# Mutating a minibinder against translation initiation factor IF-3

The target is bacterial translation initiation factor IF-3: MGKYYRLNERIQAAKLLVIDASDGPLGELTKEEALAKAKMKGLDLVEIAPNANPPVAKILDFQKFKYDENKKEQAAKKHAKSVEVKELWLSPRIADHDLETRLKRAEEFLAEGNKILFRVKFRGREMAHQEFGYQLLDKVVASLKDKAAIEREPKMEGRSLTIILGKSKGGHSEKTEKIQA

The starting binder has 93 residues: PTVEEYVDMTEEELREYLRENAGENGMFASKEQAVEVLEDLLEAVLEKKSVAYFNALIILFEEAMDYYKGDEEFVAELEQRMADAVRRFQAAQ

Binder helices 4 and 5 cover a nonpolar patch formed by target L17, I19, P25, I48 and V56, bordered by target N51, N53 and K58. All structures and binding outcomes here are computed predictions, not experimental observations.

Each mutant is compared with the baseline, the best design so far. Mutations are always in the binder and carry forward only when the mutant becomes the baseline.

## E5→D and N25→F

With E5→D and N25→F, the binder is about as likely to bind as the start, by the model. Neither original residue holds a steady contact, and F25 only grazes target E87. The pose shifts without evident benefit.

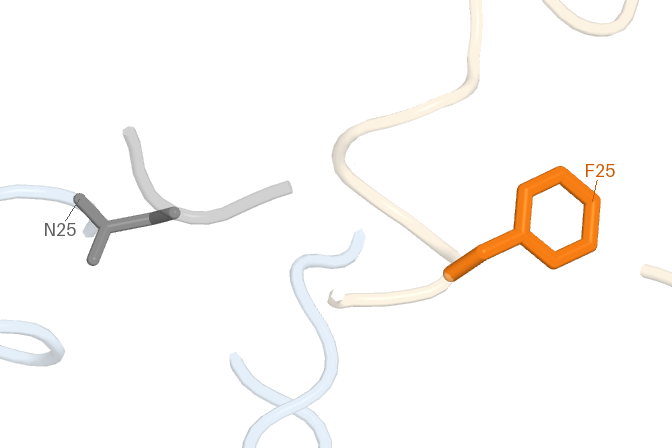
N25→F, with the old side chain gray and the new one orange; target residues, blue in close-ups, are too distant to appear here. In every panel, a dashed line is a polar contact in that particular model; the description keeps to bonds found in a majority of the models.

## E5→W and E79→V

The model makes the E5→W, E79→V mutant far less likely to bind. Binder E79 had lain against target A49, P50 and N51, hydrogen bonding to N51. Valine's side chain cannot make those bonds, a plausible cause, although no reliable pose emerges and W5 may contribute.

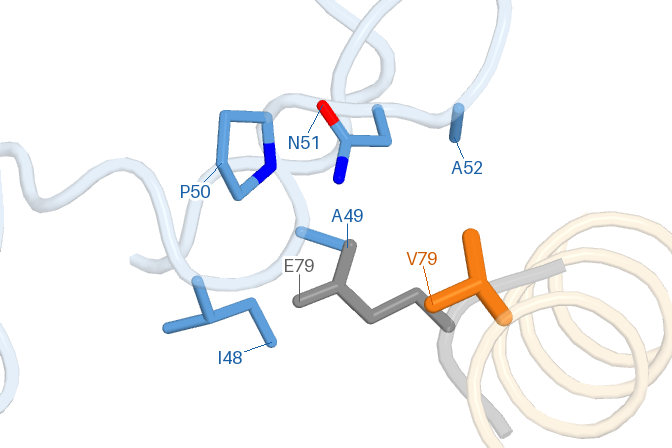
E79→V beside target I48 and A49 through A52.

## E24→W and M82→W

Combining E24→W with M82→W makes binding far less likely in the model. Binder E24 had no steady partner, whereas M82 nestled against target I48 and V56. Tryptophan may be too bulky there, but the mutant cannot be placed with confidence.

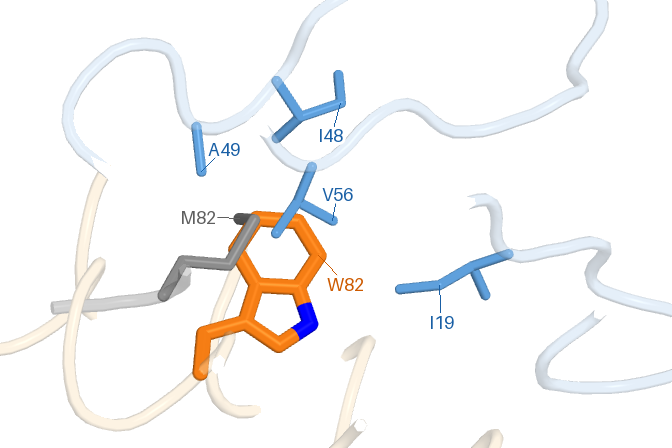
M82→W among target I19, I48, A49 and V56.

## T2→W and V51→N

The T2→W, V51→N mutant is less likely to bind, by the model. Binder T2 only brushed target E157, while V51 rested on target D23 and G24. Polar asparagine may pack less well, but without a dependable pose the cause stays open.

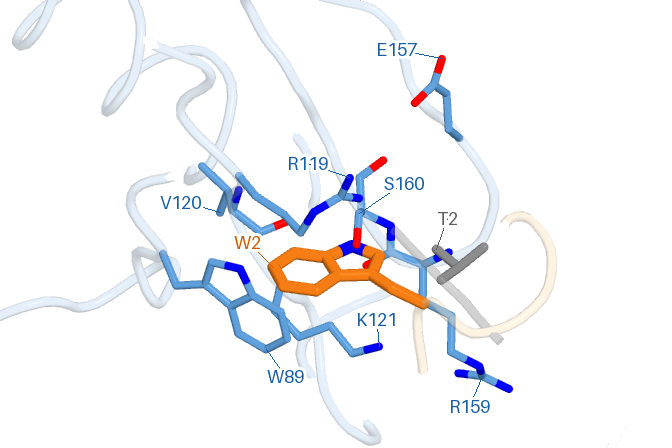
T2→W, laid onto the earlier pose, near target W89, R119, E157 and R159.

## E63→D and M82→R

Binding is predicted to be far less likely after E63→D and M82→R. Binder E63 had no lasting contact, so suspicion falls on R82, which would bring a charge against nonpolar target I48 and V56. The pose is too uncertain to confirm this.

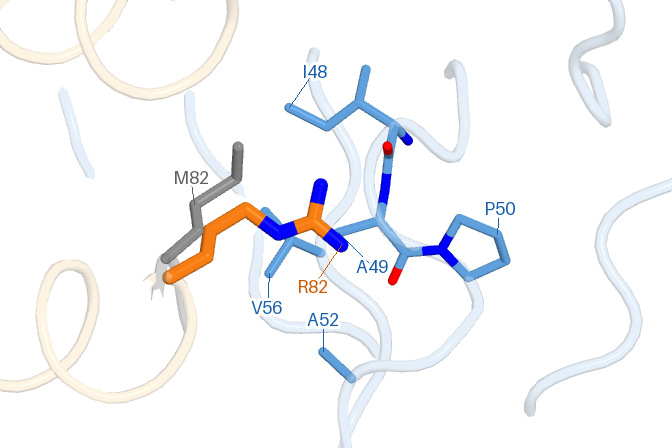
M82→R, laid onto the earlier pose, near target I48, A49 and V56.

## P1→Y and E24→S

P1→Y and E24→S leave the modelled likelihood of binding about the same. Binder P1 only skimmed target E87 and R119; Y1 makes backbone hydrogen bonds to both and meets target V85. Binder position 24 stays unengaged. These contacts at the chain end apparently add little.

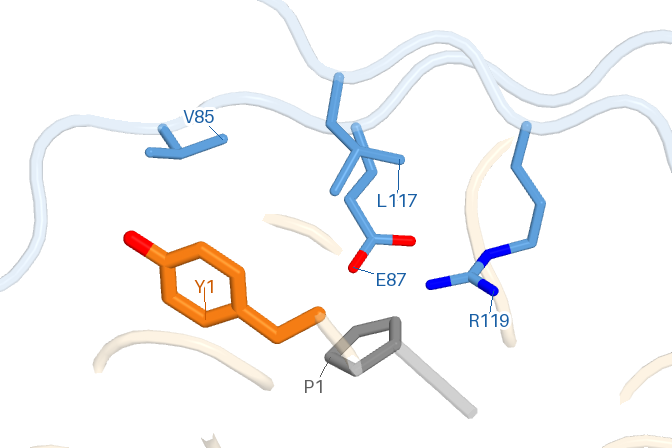
P1→Y beside target V85, E87, L117 and R119.

## E16→T and E20→H

By the model, the E16→T, E20→H mutant is about as likely to bind as the baseline. Neither glutamate had a steady partner. H20 now lies against target H79 and hydrogen bonds to target E84, while T16 makes only glancing contact, so added contacts need not improve a design.

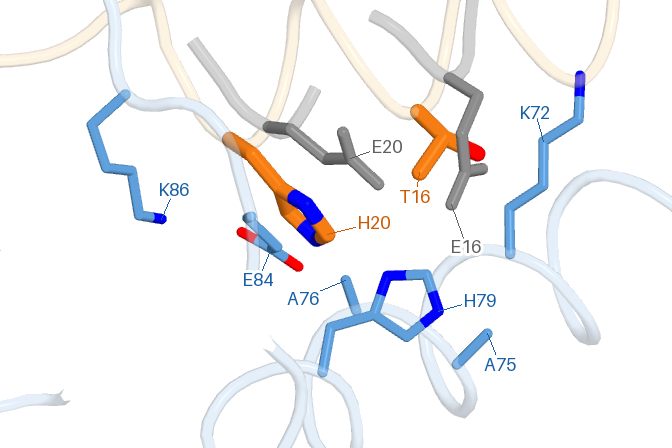
E20→H and E16→T near target K72, H79, E84 and K86.

## E12→Q and Q90→E

The mutant carrying E12→Q and Q90→E is more likely to bind, by the model, and becomes the baseline. Binder position 12 gives up a salt bridge with target K71. E90 keeps glutamine's contact with target P25 and adds a hydrogen bond to the target G27 backbone. Neither mutation can be credited alone.

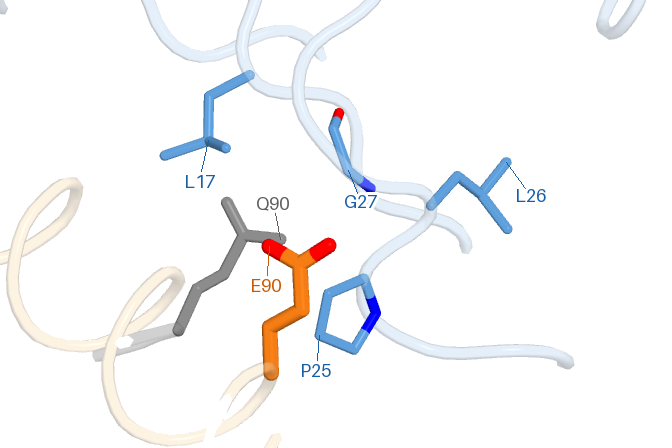
Q90→E beside target L17, P25, L26 and G27.

## V86→I

V86→I makes binding more likely in the model and joins the baseline. Valine touched target L17, I19 and P25; isoleucine also reaches target V56. Its extra carbon probably fills the nonpolar patch better, even though binder M82 loses that same V56 contact as the pose shifts.

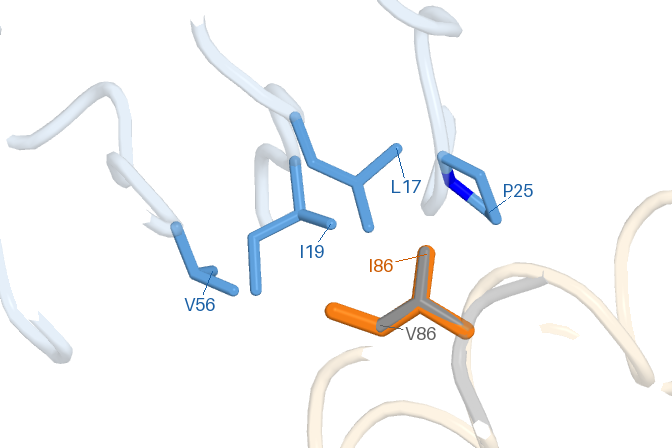
V86→I among target L17, I19, P25 and V56.

## M82→I

With M82→I alone, the binder is predicted to be less likely to bind. The side chain trades target I48 for V56, and the pose moves. Since both residues are nonpolar, shape probably matters: flexible methionine may fit where branched isoleucine cannot.

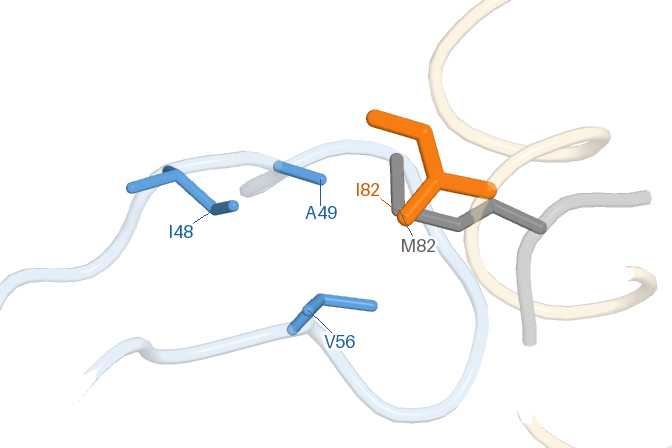
M82→I beside target I48, A49 and V56.

## E90→W

E90→W leaves the predicted chance of binding essentially unchanged. Tryptophan spreads over target P25, L26 and G27 but lacks the hydrogen bond to G27, and binder I86 loses touch with target P25. Either broader packing offsets these losses or they matter little.

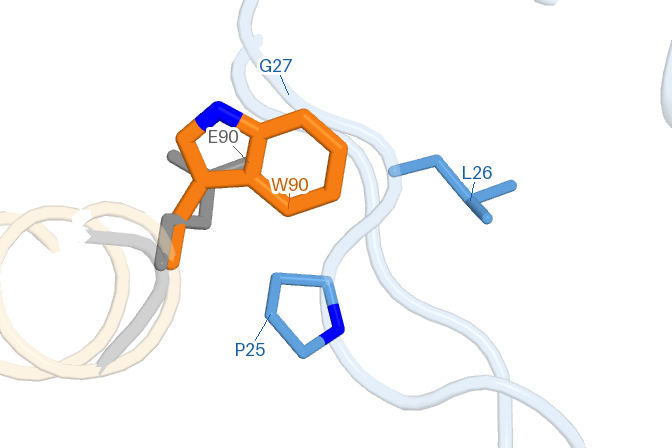
E90→W beside target P25, L26 and G27.

## N55→H and E79→S

The model finds the N55→H, E79→S mutant less likely to bind. Binder H55 keeps the hydrogen bond to the target A21 backbone and adds one to S22. Binder S79 still touches target N51 but no longer hydrogen bonds to it. Serine's short reach is the likelier cause, though the pose also shifts.

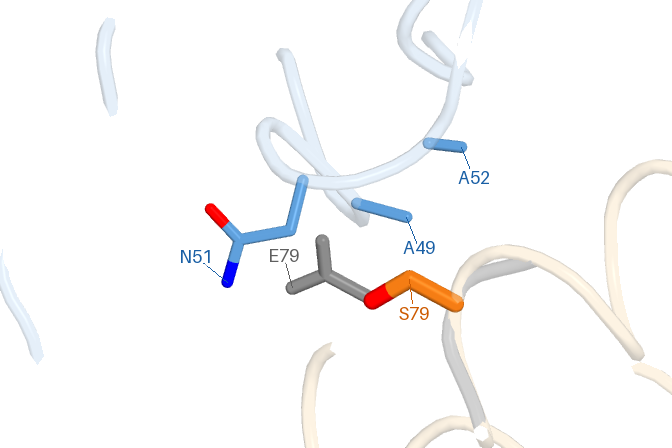
E79→S beside target A49, N51 and A52.

## M82→D and F89→I

Together, M82→D and F89→I make binding far less likely, by the model. Binder position 82 loses its packing against target I48, and position 89 nearly loses target P25. A short, charged aspartate probably suits this nonpolar surface poorly, and removing the aromatic ring may add to the cost.

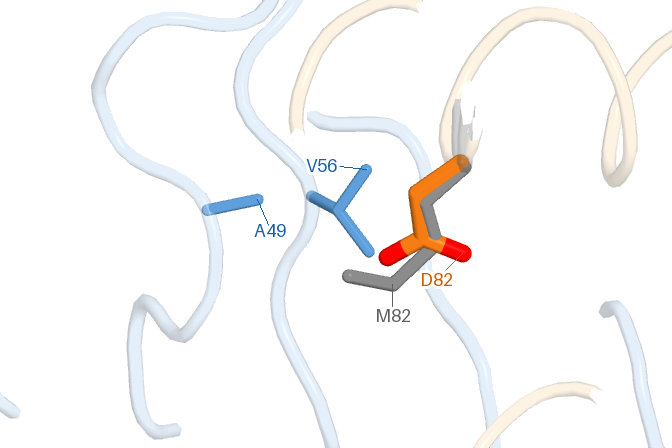
M82→D near target A49 and V56.

## I58→V and E90→P

The I58→V, E90→P mutant is computed to be less likely to bind. Binder V58 retains the contact with target I19, but P90 loses the bond to target G27 and scarcely reaches target P25. Proline may also distort the end of helix 5. New contacts with target L88 and W89 in the shifted pose do not compensate.

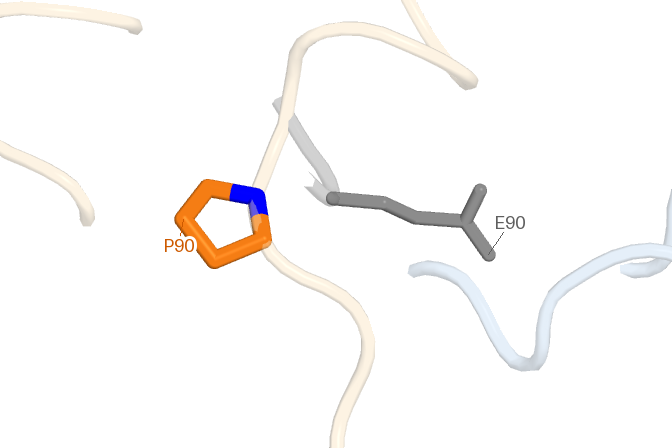
E90→P, with no target residue near enough to draw.

## F54→I and R87→S

After F54→I and R87→S, modelled binding is less likely. Binder F54 spanned target I19, G24 and P25, whereas isoleucine reaches only P25. Binder S87 loses arginine's salt bridge with target E28 and most of its contact with target L17. Either smaller side chain could be responsible.

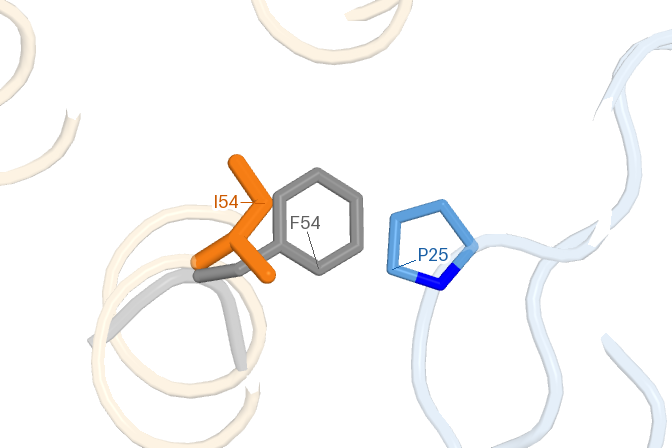
F54→I beside target P25.

## D66→Q and E90→I

The model rates the D66→Q, E90→I mutant about as likely to bind as the baseline. Binder Q66 meets target K72, where the baseline's aspartate had no steady contact. I90 keeps target P25 without bonding to G27, again suggesting that this hydrogen bond is dispensable.

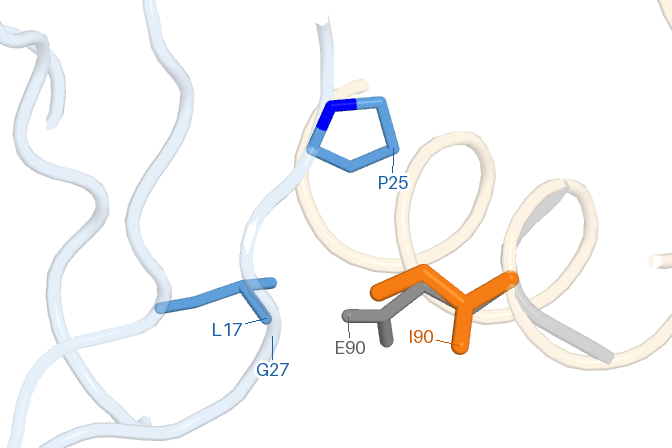
E90→I near target L17, P25 and G27.

## I59→D and E62→M

Pairing I59→D with E62→M makes the binder more likely to bind, by the model, and both enter the baseline. Binder position 59, previously unengaged, takes over the salt bridge to target K58 from position 62. In a shifted pose, M62 settles against target Y5, I48 and F65. The pair appears to add nonpolar packing while preserving the charge pairing, though neither mutation is tested alone.

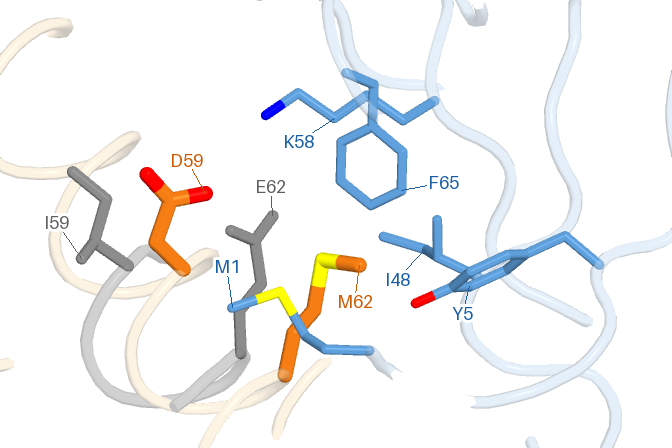
E62→M and I59→D among target M1, Y5, I48, K58 and F65.

## P1→D

P1→D makes no clear difference to the predicted likelihood of binding. Proline lightly touched target E87, W89 and R119, and aspartate only brushes target R159. Elsewhere, contacts form with target W89 while binder E5 loses a salt bridge with target R119. The baseline stands.

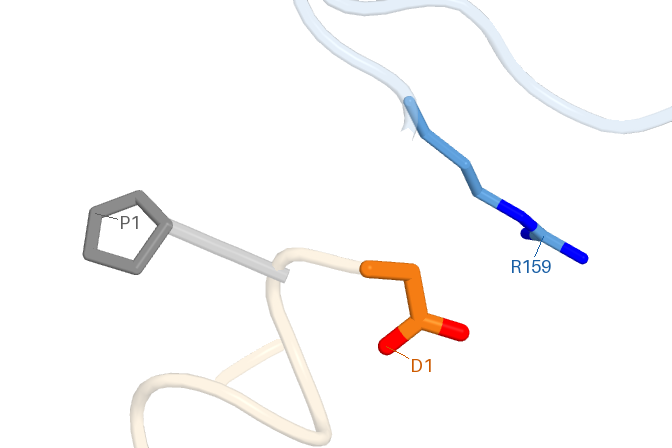
P1→D near target R159.

## The final design

The best design carries E12→Q, I59→D, E62→M, V86→I and Q90→E. By the model, it is far more likely to bind than the start, and its interface is predicted with confidence.

Its sequence is: PTVEEYVDMTEQELREYLRENAGENGMFASKEQAVEVLEDLLEAVLEKKSVAYFNALIDLFMEAMDYYKGDEEFVAELEQRMADAIRRFEAAQ

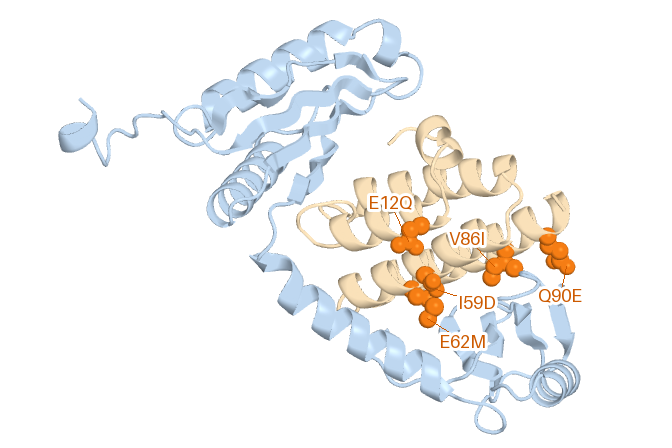
The final complex, with the target pale blue, the binder pale orange and side chains that differ from the start as orange spheres.

## What IF-3 wants from a binder

The predictions favor closely fitted nonpolar side chains on helices 4 and 5. Single mutations support isoleucine at binder position 86, against target L17, I19, P25 and V56, and methionine at binder position 82, against target I48. Paired mutations suggest keeping binder F54 and F89 over target P25, and combining binder M62 near target F65 with binder D59 opposite target K58.

At the rim, the predictions appear to favor binder E79, long enough to hydrogen bond to target N51, and possibly binder V51 and R87. Binder position 90 accepts glutamate, tryptophan or isoleucine, while extra contacts from binder positions 1 and 20 bring no clear gain.

The model disfavors mutants with a charged, bulky or branched residue at binder position 82, a short side chain at 79, or proline at 90, although of these only M82→I is tested in isolation.